A series of minibinder variants against UPF0102 protein DMG65_21140

The target is the bacterial UPF0102 protein DMG65_21140.

Target sequence: MSGRFVQLTIRALDSLTALLPRRNPSPRHLRTGVRGEEEAYFYLRRQGYVIIARNYRTPHSRSELDIVAWDGDTLCFIEVKTRTSRSYRPAEMAVDFDKQCDLSRVARAFMRKIAGQPPIRFDVLSVYLEPGLPPDITLFENAFTMR

Starting minibinder: MKLRIKKPKDPERIRRDFRENPEVYKWRREAFREVLKDIYGLSEEQAEAVLDIADEFLREGYVFSFQKPGEDDGLSARSAAGDANEIVIEVEQ

Structure prediction before any mutation:
Amino acid sequence: MSGRFVQLTIRALDSLTALLPRRNPSPRHLRTGVRGEEEAYFYLRRQGYVIIARNYRTPHSRSELDIVAWDGDTLCFIEVKTRTSRSYRPAEMAVDFDKQCDLSRVARAFMRKIAGQPPIRFDVLSVYLEPGLPPDITLFENAFTMR
Amino acid sequence: MKLRIKKPKDPERIRRDFRENPEVYKWRREAFREVLKDIYGLSEEQAEAVLDIADEFLREGYVFSFQKPGEDDGLSARSAAGDANEIVIEVEQ
């Protein structure tokens, strides 16, 4: 390990029954509401994504990239949409063309900061939250292409 | 900044992907280095140290995320409330 000045604080909280009185990563969260972006974050990490940035924007952009993450070899730009009903119309998951252009501009700015030319993907992650129920999360891969 | 490390639902897939796709992980490490320096403000030495640690965890089937100071108060509270699979490494800047 060649790191200097790196301060390590490790908290490894294994599932010991005496240490888990209120632990619940599921929809039994008792706050008045669980934000869809938080559920998206934990969902993606459980699925094996490596999240390298959240709420990324440039100084002049009108839009931000909600989540930038790696899915294996693919760099994913993920838009999080929180639904208010369990059913949805396909149009509700669509990203309008102006938004696609804005997000594409920010994604290009992000890509200038990294080496190589990885495959990319723009996804929509739909999150439905109902108190007392598990989140209903659906990933729509390749929701649109770079503009 | 913090490096947050978590075991995913299928750690064996992560271990397998890391083992079978070494060029992908080399590219990703290079991308992570630039992100840590440019977006998170780390020095070259700090970024290398963070990445050495992150690679060891990837080899063991963990995934990680980068976090800015003050960025995720809700995420920190949820982790403190008993998310048993998270390791938090603080990086002094």

Nothing here is measured in a lab: the structures are predicted, and each outcome is judged from the computed interface.

The first mutant carries V91→T in strand 3, and it is a far poorer predicted binder than its parent, the starting design. The valine only grazes target Q7, yet with threonine the binder can no longer be placed reliably. The two are nearly the same size, so the hydroxyl may be unwelcome where a methyl group used to sit.

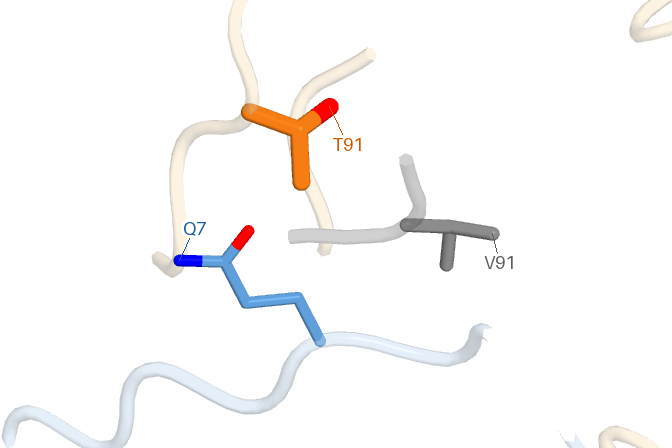
V91→T near target Q7, overlaid on the parent's pose, with the old side chain gray, the new one orange and target residues blue. In every panel, a dashed line is a polar contact in that particular model; the discussion ignores those that don't recur across predictions.

Pairing I14→V in helix 1 with V88→L in strand 3 gives a much poorer predicted binder. In the parent, I14 brushes target G48, and V88 lies lightly against target T9, I10 and R11. The mutant has no dependable pose. Such faint contacts do not explain the loss, and neither change can be singled out.

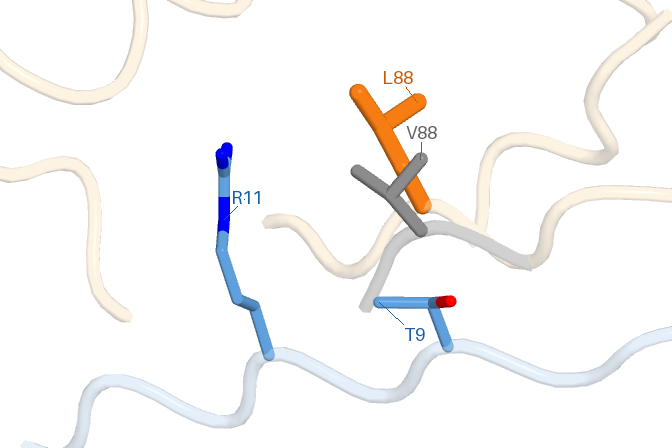
V88→L overlaid on the parent's pose, beside target T9 and R11.

With W27→S in helix 2 and V91→S in strand 3, the design is a far poorer predicted binder. W27 skims target Q117 and P118, and V91 skims target Q7; with the serines, the docking is uncertain. Both changes remove nonpolar surface, which could matter to the binder's own fold as much as to the interface.

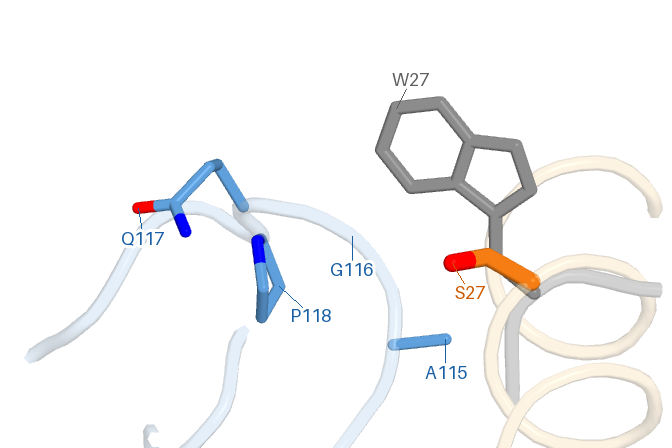
W27→S overlaid on the parent's pose, with target A115 through P118.

The loop change A84→W, together with E90→L in strand 3, makes a much poorer predicted binder. A84 just reaches target L13 and L20, and E90 just reaches target Q7, L8 and T9. The mutant finds no convincing placement, so added bulk cannot be told apart from lost charge as the cause.

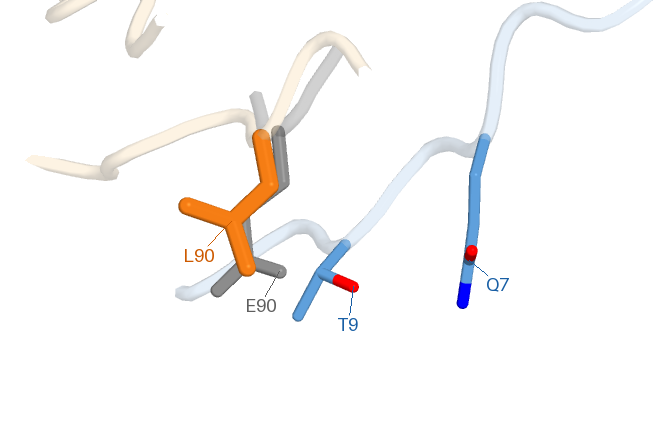
E90→L overlaid on the parent's pose, next to target Q7 and T9.

F32→W, in helix 2, yields a far poorer predicted binder. The phenylalanine rests on V50, I52 and W70 of the target's strands, whereas the tryptophan mutant has no reliable pose. The patch is hydrophobic, but the larger indole probably does not fit between helix and sheet.

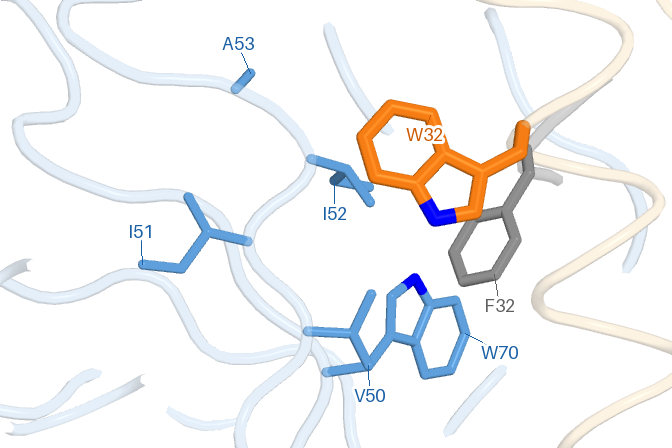
F32→W overlaid on the parent's pose, against target V50, I52 and W70.

The mutant with E34→D in helix 2 and A84→D in a loop is a better predicted binder. E34 only brushes target K113 and I114, while the shorter D34 lies against I114 and hydrogen bonds to the backbone of target A115. Binder V35 also gains packing on target I52. D84 gives up the alanine's faint contacts and has no regular partner. The shorter reach at 34 plausibly suits the target's loop, though the changes are not tested apart. Both are carried forward in the new parent.

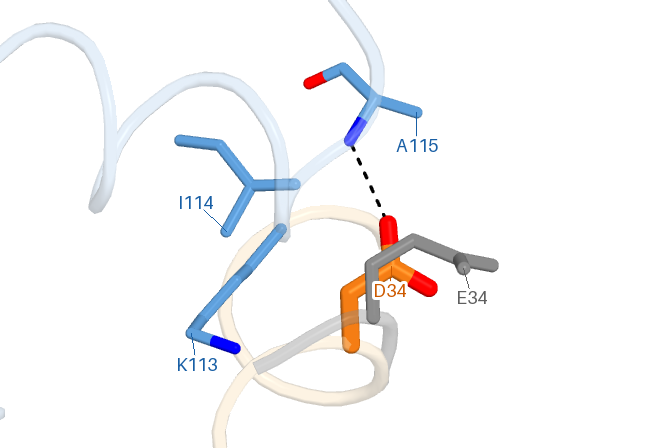
E34→D beside target K113, I114 and A115.

Combining I14→T with F32→D produces a far poorer predicted binder. The parent has I14 at the edge of target G48 and F32 on target V50, I52 and W70, and the mutant cannot be docked with confidence. Burying a carboxylate on that nonpolar patch is a likely cost, although T14 may contribute.

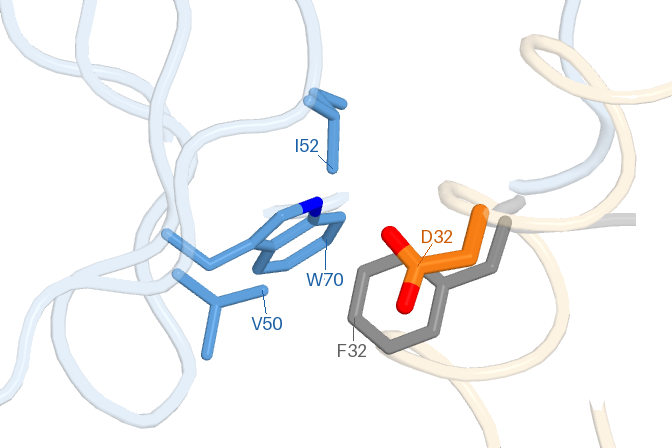
F32→D overlaid on the parent's pose, with target V50, I52 and W70.

E45→W, in helix 3, is a much poorer predicted binder than the parent. The glutamate has no lasting contact with the target, yet tryptophan leaves the whole pose in doubt. The contacts offer no explanation.

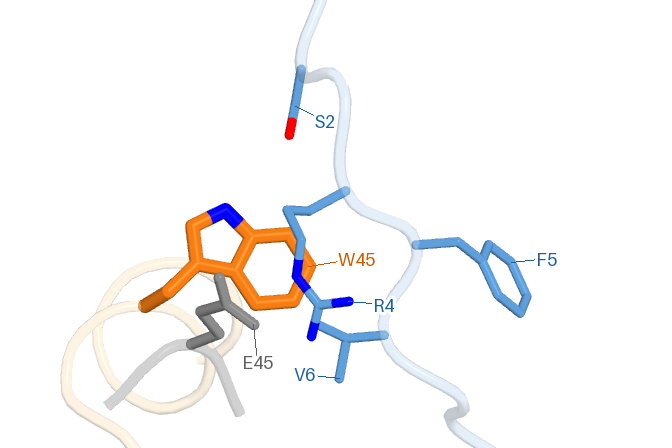
E45→W overlaid on the parent's pose, near target S2, R4, F5 and V6.

Making K6→V in strand 1 and K9→Q in the following loop gives a better predicted binder. Binder V6 leans on target R45 as the lysine did. Q9 keeps the main-chain hydrogen bond to target R46, and trades packing on that arginine for a hydrogen bond to target Q47. Elsewhere, binder D84 gains a salt bridge to R45, and binder R78 no longer sits close to R46. Removing positive charge beside these arginines probably eases repulsion, but the credit belongs to the pair. This mutant becomes the parent.

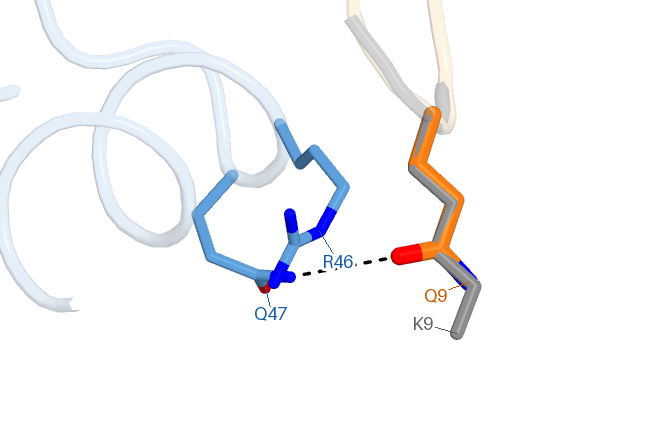
K9→Q with target R46 and Q47, the old binder overlaid on the new pose.

I5→Y, in strand 1, makes a far poorer predicted binder. Neither side chain holds a contact with the target, but the interface changes elsewhere: binder F32 loses target V50 and W70, and binder F57 loses target T9. Binder P8 picks up target R46 and G48, and binder I53 picks up target M1. The bulkier tyrosine may disturb the binder's internal packing, and with it the seating of helix 2.

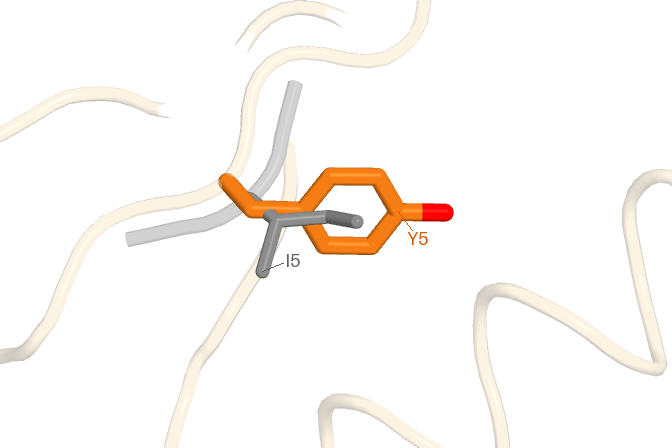
I5→Y, with no target residue near enough to be drawn.

With F32→N, the design is a better predicted binder. The ring's packing on target V50, I52 and W70 gives way to a hydrogen bond to W70, and the pose shifts. Binder P8 gains target G48, binder K7 loses its salt bridge to target D14, and binder E56 and F57 come off target V6. A compact, neutral amide may suit this spot because it can pair with W70 without tryptophan's bulk or aspartate's charge. N32 is carried forward into the parent.

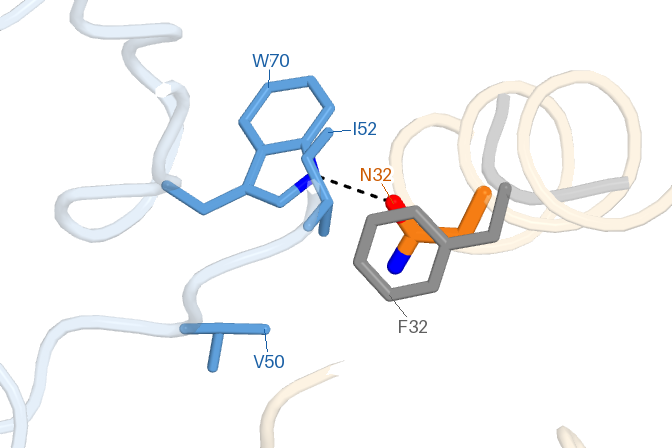
F32→N facing target V50, I52 and W70.

A81→G, in helix 4, leaves predicted binding about where it was. The alanine has no regular target partner, and the glycine only grazes target R22. Binder L75 slips off target E38 and binder R78 moves near the like-charged target R46, at no evident cost. The parent is kept.

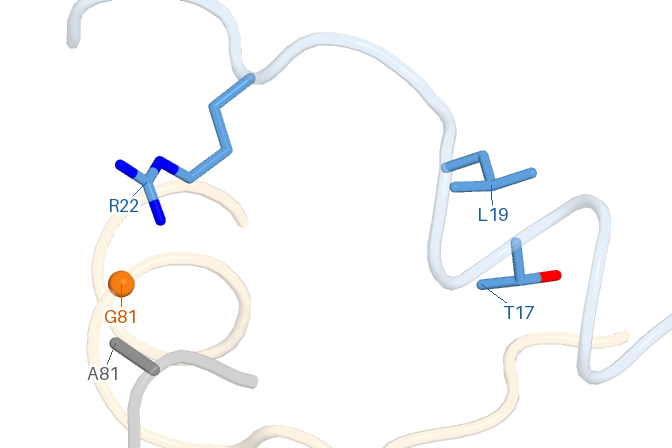
A81→G near target T17, L19 and R22.

Y40→V in helix 2 plus I87→M in strand 3 results in a much poorer predicted binder. Y40 hydrogen bonds to the backbone of target I52, which a valine side chain cannot do, and V40 makes no lasting contact. Residue 87 moves from target A12 to T9. As the pose shifts, binder P8 and L75 lose target G48 and E38, respectively. The missing tyrosine bond is a reasonable suspect, but the methionine cannot be cleared.

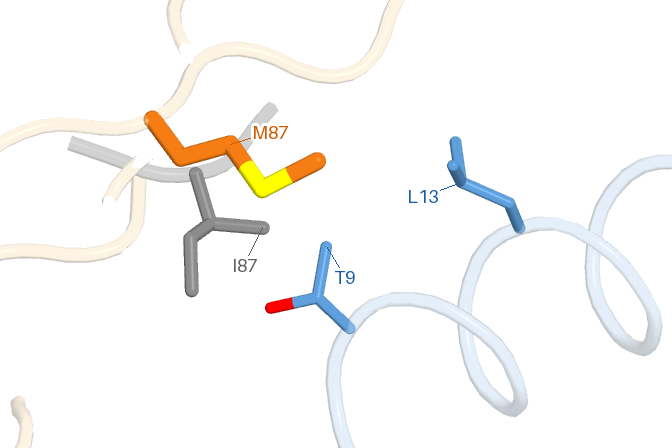
I87→M with target T9 and L13, the old binder overlaid on the new pose.

The mutant carrying V6→D in strand 1 and L75→D in helix 4 is neither a better nor a poorer predicted binder. D6 still lies against target R45 and adds a salt bridge to it. D75 exchanges the leucine's packing on target E38 and F42 for a salt bridge to the same arginine. The binder resettles, bringing its E71 onto target R54 and its R4 near R45, while its S65 loses the hydrogen bond to target Y41. Gains and losses seem to cancel, and neither change is kept.

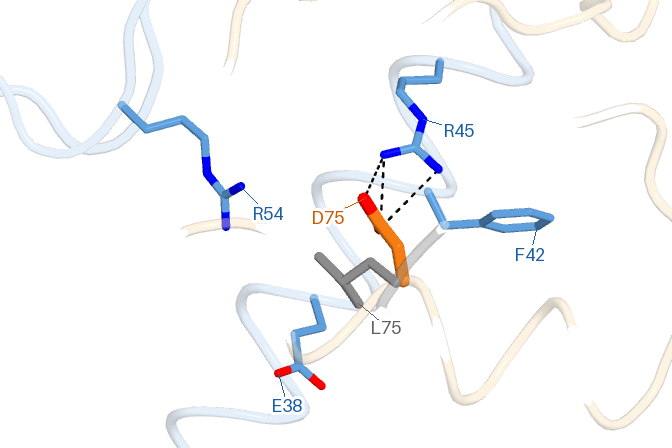
L75→D among target E38, F42, R45 and R54.

F64→W, in strand 2, gives a comparable predicted binder, so the parent stands. Either ring packs against target V50, and the main-chain hydrogen bond to target I51 persists, though binder P8 and L75 let go of target G48 and E38. Strand pairing uses the backbone, which may be why a larger aromatic is tolerated.

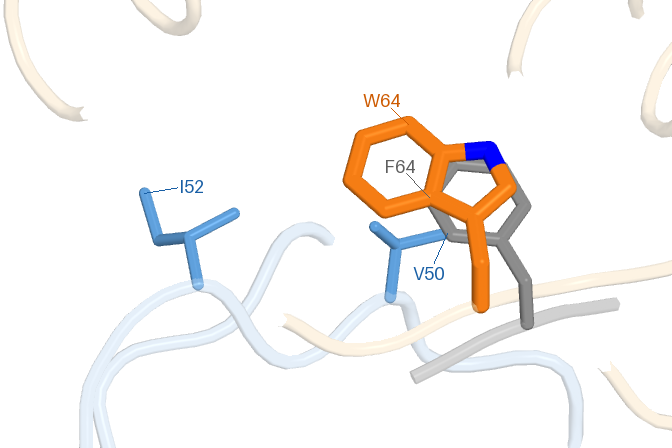
F64→W beside target V50 and I52.

When V63→A and S65→I are made together in strand 2, predicted binding is essentially unchanged. A63 keeps target G48 but no longer reaches V50. I65 loses the serine's hydrogen bond to target Y41, still covers Y41 and I51, and extends to target R45. The extra packing may offset what is lost. Neither change is carried on.

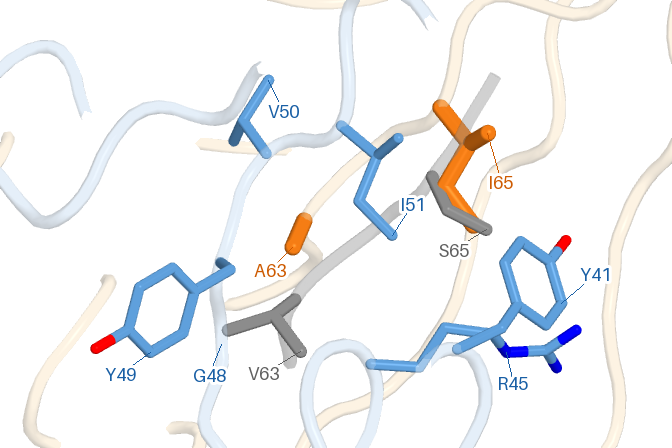
S65→I and V63→A along target Y41, R45, G48, V50 and I51.

V24→A, in helix 2, is about as good a predicted binder as the parent, which is retained. Alanine touches target D73 as valine does, so that contact apparently needs little side chain. Binder L75 loses target E38 without evident effect.

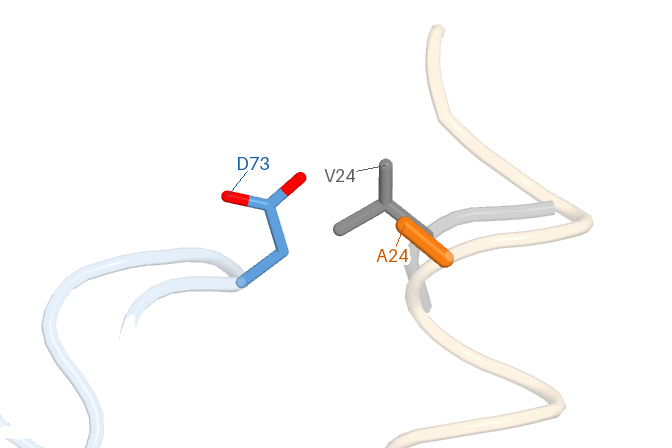
V24→A next to target D73.

I14→A makes no appreciable difference to predicted binding, and the parent stays. The light touch on target G48 disappears and the pose shifts. Binder R13 loses its hydrogen bond to the backbone of target Q47, and binder P8 and L75 lose target G48 and E38. This tolerance hints that V88→L and F32→D drove the earlier losses in which position 14 also changed, though those mutants had different parents and different side chains at 14.

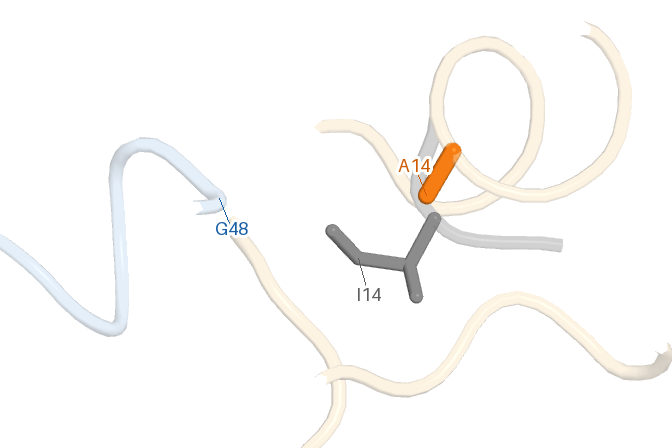
I14→A near target G48.

R78→Y, in helix 4, gives a predicted binder on a par with the parent, and is not kept. The arginine forms salt bridges with target E38 and E39 but lies near the like-charged target R35; tyrosine instead packs against target F42. In the shifted pose, binder E56 meets target G3 and V6, binder F57 also meets target V6, and binder P8 leaves target G48. This target helix seems to accept either charge pairing or aromatic packing.

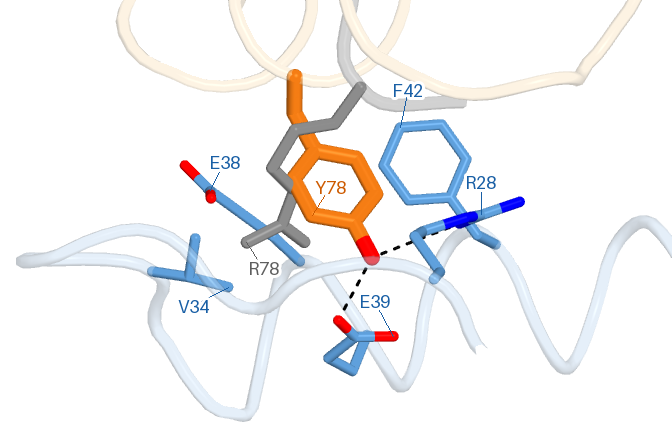
R78→Y with target E38, E39 and F42, the old binder overlaid on the new pose.

The best design of the series carries K6→V, K9→Q, F32→N, E34→D and A84→D. It is a far better predicted binder than the start, and its interface is modelled with confidence.

Final sequence: MKLRIVKPQDPERIRRDFRENPEVYKWRREANRDVLKDIYGLSEEQAEAVLDIADEFLREGYVFSFQKPGEDDGLSARSAAGDDNEIVIEVEQ

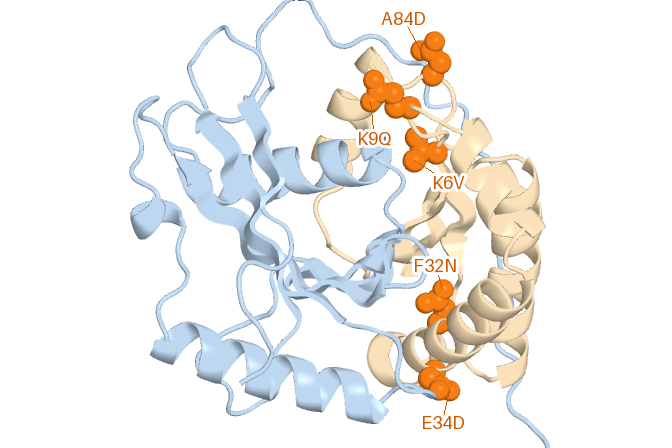
The final complex, with the target pale blue, the binder pale orange and the side chains that differ from the start as orange spheres.

The predictions favor a binder that pairs a strand with the target's sheet and lays a helix against it. Binder F64 and F66 make the main-chain bonds to target I51 while covering V50 and I52, and binder Y40 bonds to the I52 backbone. Along helix 2, nonpolar A31, V35 and I39 meet target W70, I52, Y56, F110 and I114. Position 32 does best as a small neutral amide bonded to target W70, and a short acid at 34, favored together with D84, reaches the backbone of target A115.

Near target R45 and R46, the predictions prefer valine and glutamine to the pair of lysines at binder positions 6 and 9, while binder E86 supplies a salt bridge to R45. There is latitude at binder positions 14, 24, 64, 78 and 81, and in the paired changes at 63 and 65 or at 6 and 75. They disfavor tryptophan at 32 or 45, tyrosine at 5 and threonine at 91. On the weaker evidence of double mutants, it is also prudent to avoid a charge at 32, the loss of W27 or Y40, and other changes in strand 3. A residue that scarcely contacts this target is not necessarily free to change.